The target was a bacterial AAA+ ATPase domain-containing protein: MRCNGTAPITLAFAHLNLRFNPFGELDPQERARVAVLPPLEVRSGEVVQVMGEAGRGKTTHLLAWHAATPASGYEYVPEGSDRLRTRDLPTVFFADEVQRLCRRDLDRLFRSVDRLVIATHADLAPLARRPVRTLVLEGLDLDKLEGIVSRRIEAARRGAGPVPSLSRASLAALIRRFGDDLRSLEAHLYEVFQSLEEPCDVEV

The starting nanobody, numbered sequentially along its chain, was: EVQLVESGGGLVQAGGSLGLSCSASGLTFRLNIMGWYRQAPGKQREFVARISVSGYPSYADTVKGRFTISRDNAKNTVYLQMNSLKPEDTAVYYCSSNEDYFIEYWGQGTLVTVSS

Co-folded model of the target and the binder:
């Protein structure tokens, strides 16, 4: 079954067996069911080191986790700087581009923060002198995108029966077009779902 | 609470076959990538197989053609059929469930011993 075409605007999405556009804003309860970025658990005394190539979403992940963590701090070390600007480091701290810091500030960071999350291009675990858990962002692959899209659509399901779906070919096309830019990818799917006329394999 | 419980491990002769299963609870099984990893004593845990939410399988090169992963969403169970077993397949086999970027749940493991 295929669908792709111009349809009248339908605010209820009932024609798709959906309660709302899966790629729009979610209420808090729906958001918990389809979390794009999982909550990060950082143990007392632990450093979580987030590694990945440029453009793998390290900053996006740190910002999302910071926003979800009350009383935490965040700092991005800009290019050309080697200094930590935050003076009063909180118990939970998120530090981005940490490999840029001079050794003194890096040591201060590792000594002063109980639950530390760092984003870095270089493995800093040997310098931390405390437990480090390393998370590598390998980017968006086909199986992961399929899971994300499926969870968003199922969270919006109205009842039993067919809902729109994306083939693996369509998912691959999205990865080729958007790479790791999940936000732009989801915005594109929002527009696609606004135009769908029936539950079907979605053309992208 | 998520629980993954493996079964089917045991002792088998080289060239033999063994089927593993993993029952999952506390998660929306059909929306999770399911997988198998293994760890021999003194070695790093290594990827064996995974199966996507739509049922698309992927395998490590060392097991392609000998192992088959499958899932039964009605039973919340993932399977690993292991054929033409070799002594180097001896390991503890762990079931995994992947929901998102790097949220992973792990089972307790089941020991597979392949004797020559």
């Amino acid at each position: 079954m295929r669908c792709n075409g111009t349809a009248p605007i339908t605010l209820a999405f009932a024609h798709l067996n959906l309660r709302f556009n899966p790629f729009g804003e979610l209420d808090p309860q729906e958001r918990a069911r389809v979390a794009v970025l999982p909550p990060l658990e950082v143990r007392s005394g632990e450093v979580v080191q987030v590694m990945g190539e440029a453009g793998r979403g390290k900053t996006t992940h740190l910002l999302a986790w910071h926003a979800a963590t009350p009383a935490s701090g965040y700092e991005y070390v800009p290019e050309g700087s080697d200094r930590l600007r935050t003076r009063d480091l909180p118990t939970v701290f998120f530090a981005d581009e940490v490999q840029r810091l001079c050794r003194r500030d890096l040591d201060r960071l590792f000594r002063s923060v109980d639950r530390l999350v760092i984003a870095t291009h270089a493995d800093l675990a040997p310098l931390a002198r405390r437990p480090v858990r390393t998370l590598v962002l390998e980017g968006l692959d086909l199986d992961k995108l399929e899971g994300i899209v499926s969870r968003r659509i199922e969270a919006a399901r109205r009842g039993a029966g067919p809902v729109p779906s994306l083939s693996r070919a369509s998912l691959a096309a999205l990865i080729r077009r958007f790479g790791d830019d999940l936000r732009s990818l989801e915005a594109h799917l929002y527009e696609v779902f606004q135009s769908l006329e029936e539950p079907c394999d979605v053309e992208v | 609470e998520v629980q993954l419980v493996e079964s089917g491990g045991g002792l088998v002769q080289a060239g033999g076959s063994l089927g593993l299963s993993c029952s999952a609870s506390g998660l929306t099984f059909r929306l999770n990538i399911m997988g198998w990893y293994r760890q021999a004593p003194g070695k790093q845990r290594e990827f064996v197989a995974r199966i996507s939410v739509s049922g698309y399988p992927s395998y490590a090169d060392t097991v392609k053609g000998r192992f088959t992963i499958s899932r039964d969403n009605a039973k919340n169970t993932v399977y690993l059929q292991m054929n033409s077993l070799k002594p180097e397949d001896t390991a503890v086999y762990y079931c995994s469930s992947n929901e998102d970027y790097f949220i992973e749940y792990w089972g307790q493991g089941t020991l597979v011993t392949v004797s020559s």

All structures and outcomes reported here came from computed predictions, not from measurements.

The first step combined V53L and S54R in CDR2 with E99T in CDR3. V53 had rested against target E146 and G147, S54 had hydrogen-bonded to target E146, and E99 had formed a backbone hydrogen bond with target R151. The resulting binder was predicted to grip less firmly than the parent sequence. L53 kept its neighbors and R54 formed a salt bridge with target E146, but T99 only grazed target R151. Losing that hydrogen bond may have outweighed the gains.

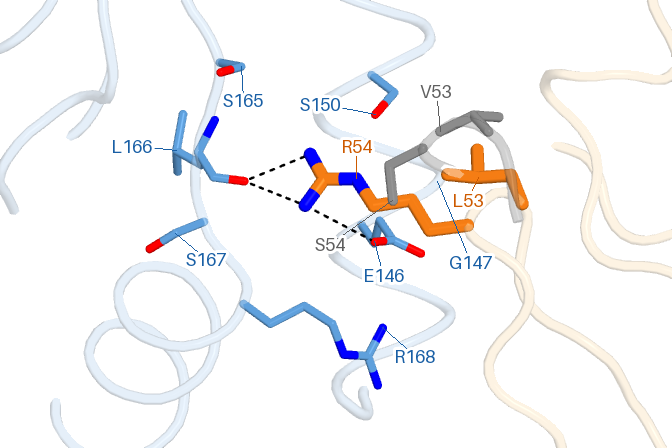
S54R and V53L near target E146, G147 and L166, with old side chains gray, new ones orange and target residues blue. The close-ups each come from a single predicted structure, whose polar contacts are dashed; the discussion ignores those that don't recur across predictions.

The second step made I103M, at a CDR3 residue lying against target P38. Its predicted affinity roughly equaled that of the parent sequence, which was retained. Methionine met the same proline, suggesting that either hydrophobic side chain could serve.

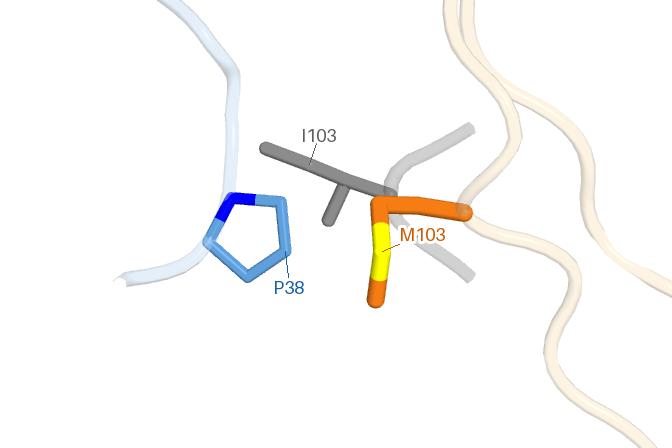
I103M beside target P38.

The third step introduced V53A, Y56F and S58I in CDR2. V53 had contacted target E146 and G147, Y56 had leaned on target R168, and S58 had just reached target D143. Predicted binding trailed that of the parent sequence by far. The variant could not be placed reliably, leaving no contacts to explain the loss.

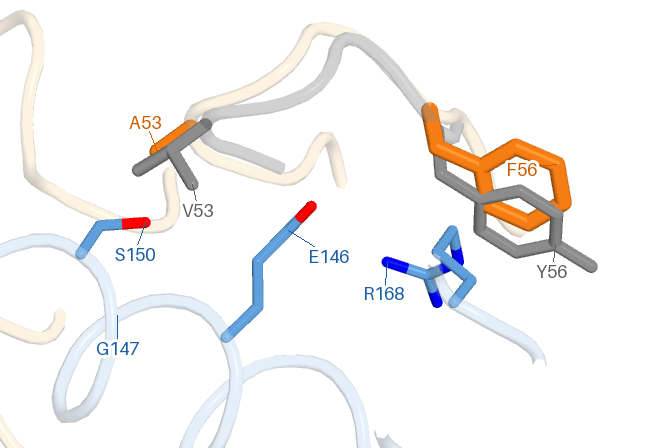
V53A and Y56F with target E146, G147 and R168.

The fourth step paired S52L with V53T. In CDR2, S52 had sat against target D143 and hydrogen-bonded to target E146, beside V53 on target E146 and G147. This form performed far worse than the parent sequence in prediction, and its position was uncertain. Leucine lacks serine's hydroxyl and may have fitted poorly between the acidic residues, although V53T could also have contributed.

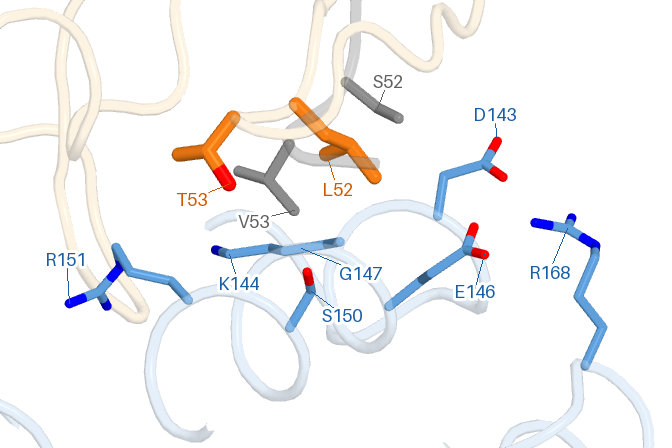
S52L and V53T with target D143, E146 and G147.

The fifth step made L31D, S54D and Y101L. L31 in CDR1 had covered target S150, R151 and E154, and S54 had bonded to target E146. Y101 in CDR3 had touched target L182 and made a backbone hydrogen bond to target K144. The changes were predicted to weaken binding greatly, and no dependable complex emerged. Both new aspartates would have faced target glutamates, making repulsion a plausible cause.

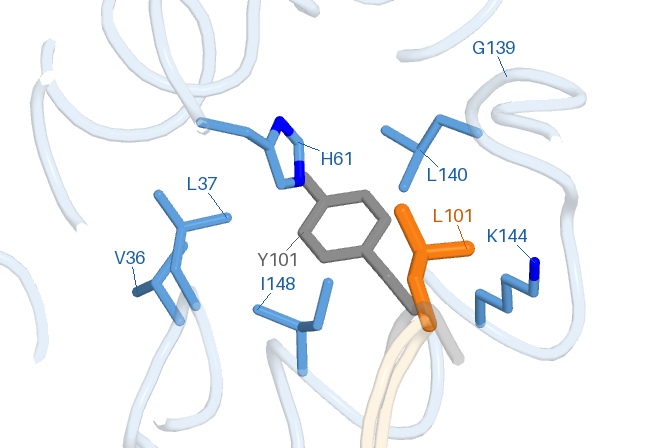
Y101L near target L140, K144 and I148, with the variant laid onto the earlier pose.

The sixth step combined S52R, Y56K and F102G. S52 had engaged target D143 and E146, Y56 had met target R168, and F102 in CDR3 had lain among target H61, W65, L135 and L137. The modelled grip was far looser than that of the parent sequence, with no well-defined placement. Glycine would have vacated a largely hydrophobic pocket, although the CDR2 changes may have mattered too.

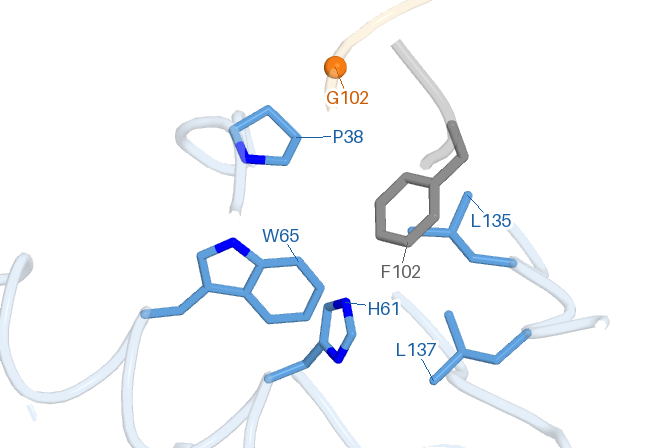
F102G near target H61, W65, L135 and L137, with the variant laid onto the earlier pose.

The seventh step paired Y56R with E104K. Y56 had rested on target R168, while E104 in CDR3 had no consistent partner. The predicted affinity exceeded that of the parent sequence, and both changes were carried forward. R56 formed a salt bridge with target D143, despite staying near the like-charged target R168, and K104 lay against target L135. The binder also shifted, gaining a hydrogen bond from N32 to target R151 but losing the bridge from R50 to target D143. The benefit could have come from either change or the shift they produced.

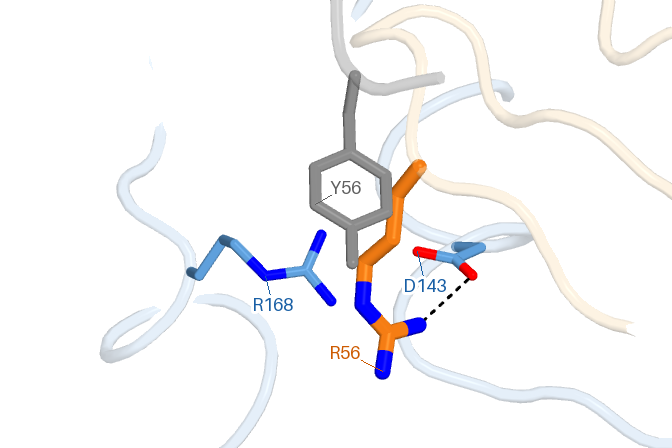
Y56R with target D143 and R168.

The eighth step made Y101L alone. In the shifted complex, Y101 had touched target I148 and L182 and hydrogen-bonded to target E186. Predicted binding surpassed that of the parent sequence, and the change was kept. L101 nestled against target L140, K144 and I148, and its backbone paired with that of target E138, which also gained a hydrogen bond from binder N98. The smaller side chain probably let CDR3 settle more closely. This suggested that the aspartates had caused the loss in the fifth step, although the parent sequence differed there.

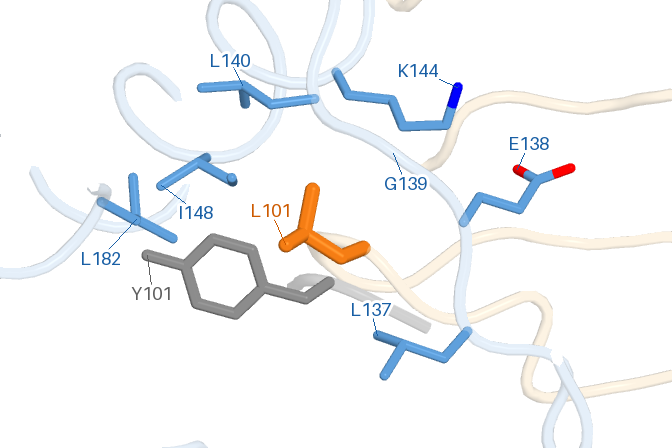
Y101L among target E138, L140, K144 and I148.

The ninth step combined S52I with I103F. S52 had contacted target D143 and E146, while I103 now lay along target V136 and E138, pairing its backbone with the former. This form was predicted to perform far worse than the parent sequence and had no trustworthy placement. Losing the serine may again have been costly, or phenylalanine may have disturbed the backbone pairing.

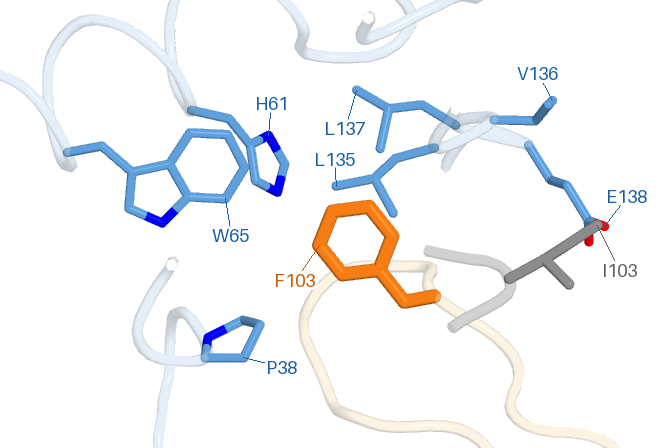
I103F near target P38, V136 and E138.

The tenth step made K104H, at the CDR3 residue resting on target L135. The change was predicted to weaken binding sharply. H104 met target P38 instead, and binder R50 and N98 both lost their bonds to target E138, with R50 turning to target D141 and D143. Lysine's length or charge may have helped to position the loop.

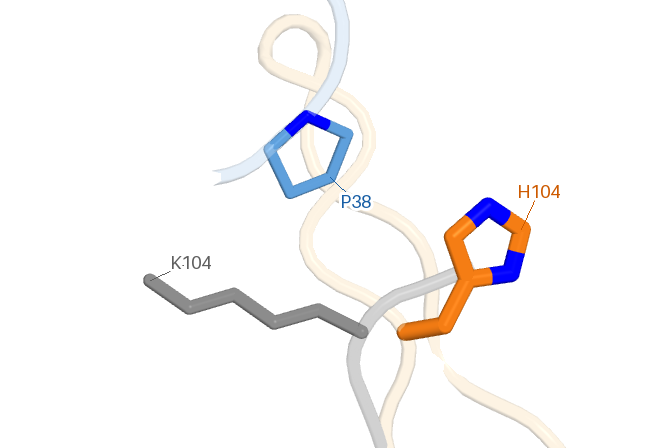
K104H near target P38, with the old binder laid onto the new pose.

The eleventh step made F102Y, in the pocket formed by target H61, W65, L135 and L137. It yielded a binder expected to grip less firmly than the parent sequence. Y102 kept contact only with target L137, probably because its hydroxyl was poorly accommodated in these mostly nonpolar surroundings.

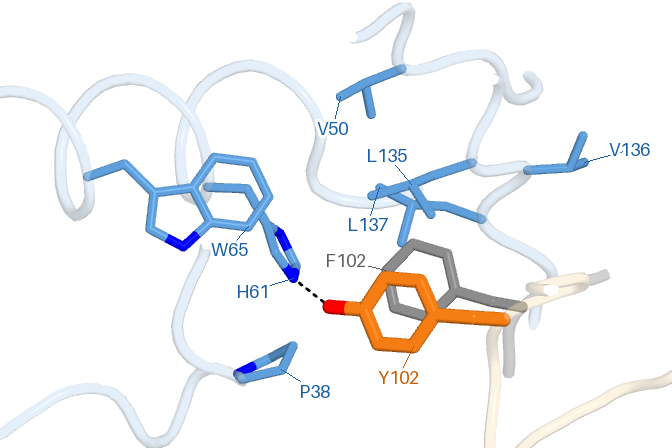
F102Y with target H61, W65, L135 and L137.

The twelfth step introduced N32Q in CDR1 with E99D and D100W in CDR3. All lay near target R151: N32 had hydrogen-bonded to it, E99 had brushed it, and D100 had formed a salt bridge with it while touching target I148. The predicted affinity fell far below that of the parent sequence, and the binding mode was unresolved. Tryptophan may have crowded the site, or the longer glutamine may have broken the hydrogen bond.

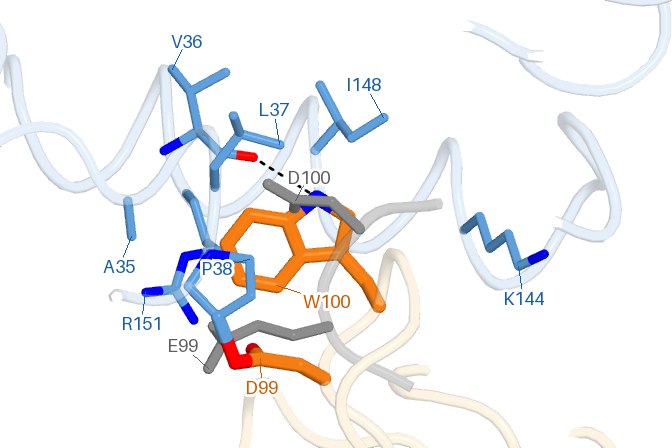
D100W and E99D near target P38, I148 and R151.

The thirteenth step paired V53I with K104Q. V53 had lain on target E146 and G147, and K104 on target L135. Modelled binding lagged far behind that of the parent sequence. I53 kept the same partners, but binder S52 lost its hydrogen bond to target E146, and Q104 only skimmed target V34 and V36. The result with K104H made the lysine replacement a likely contributor.

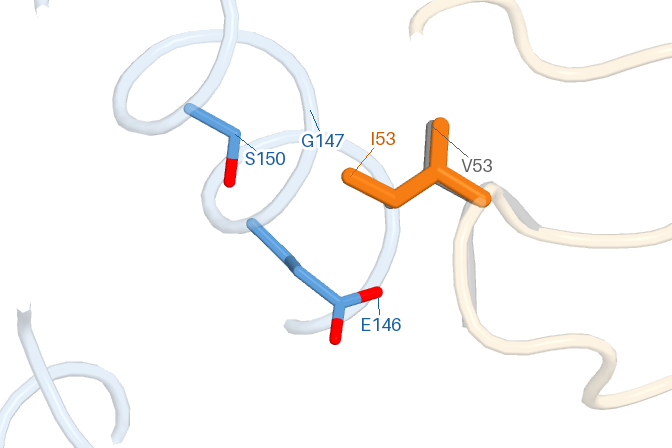
V53I near target E146, G147 and S150, with the old binder laid onto the new pose.

The fourteenth step made S52G, at the serine touching target D143 and hydrogen-bonded to target E146. This form performed far worse than the parent sequence in prediction. Glycine made no lasting contact with the target. The isolated change implicated the serine itself, and loss of its small hydrogen-bonding side chain could also account for the leucine, arginine and isoleucine variants.

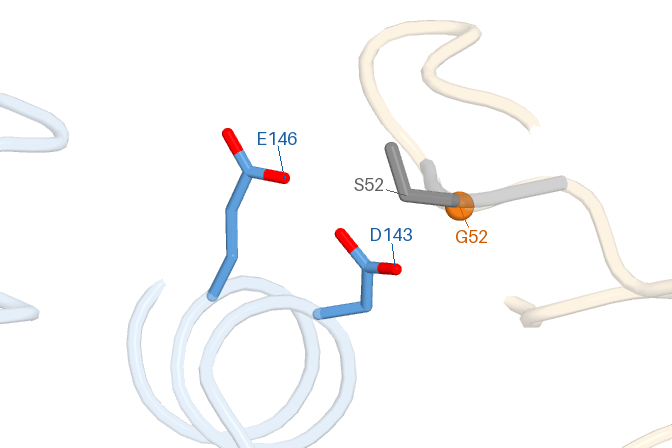
S52G with target D143 and E146.

The fifteenth step combined R56H, D100G and F102W. R56 had bridged to target D143 beside target R168, D100 had engaged target I148 and R151, and F102 had occupied the pocket at target H61 and W65. The changes were predicted to strengthen binding and were retained. W102 kept the pocket contacts, extended to target P38, V50 and V136, and hydrogen-bonded to the backbone of target V36. H56 hydrogen-bonded to target R168, removing the like-charge pairing, and binder R50 bridged to target D141 and D143. G100 made little contact, and K104 left target L135. Fuller pocket filling and reduced repulsion were plausible explanations, but no change was isolated.

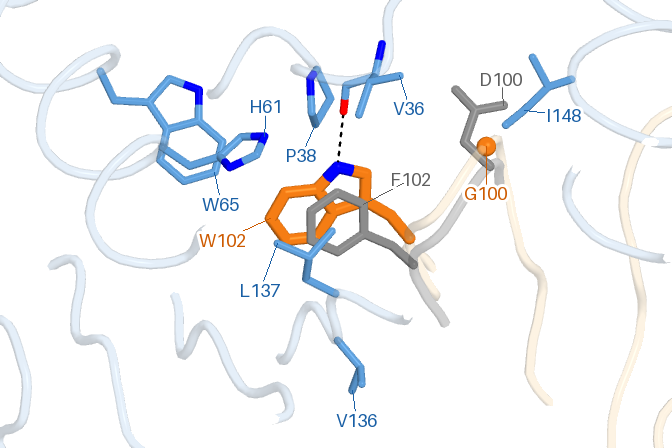
F102W and D100G with target V36, P38, H61, W65 and I148.

This variant was the best overall. It carried Y56H, D100G, Y101L, F102W and E104K, and was predicted to bind far better than the starting nanobody, with a confidently modelled interface.

Its sequence was: EVQLVESGGGLVQAGGSLGLSCSASGLTFRLNIMGWYRQAPGKQREFVARISVSGHPSYADTVKGRFTISRDNAKNTVYLQMNSLKPEDTAVYYCSSNEGLWIKYWGQGTLVTVSS

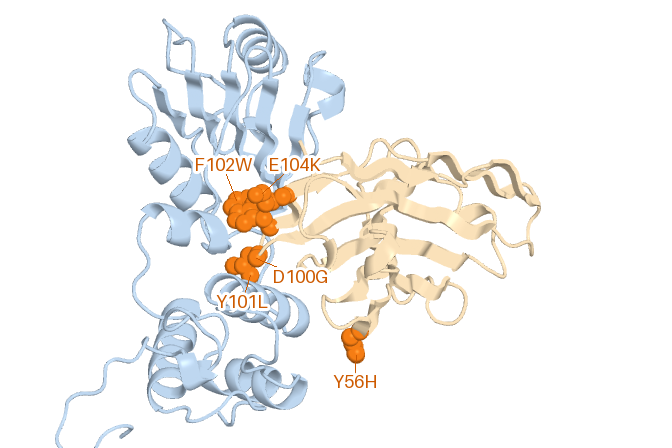
The final complex, with the target pale blue, the binder pale orange and side chains differing from the start as orange spheres.

Overall, the predictions favored a hydrophobic CDR3 beside a polar CDR2. Binder position 102 suited a large aromatic in the pocket at target H61, W65, L135 and L137, with tryptophan in the best design and tyrosine disfavored. Position 101 favored leucine against target L140 and I148, and L101 and I103 paired their backbones with target E138 and V136. Lysine was preferred to histidine or glutamine at 104, although its final contacts did not show why.

The acidic target patch of D141, D143 and E146 was matched by binder R50, S52 and S54, with clear support for keeping serine at 52. Binder V53 covered target G147, H56 met target R168, and R30, L31 and N32 held the target helix around R151 and E154. On the weaker evidence of combined changes, the predictions also argued against acidic residues at 31 and 54, bulk at 100 and an emptied pocket at 102.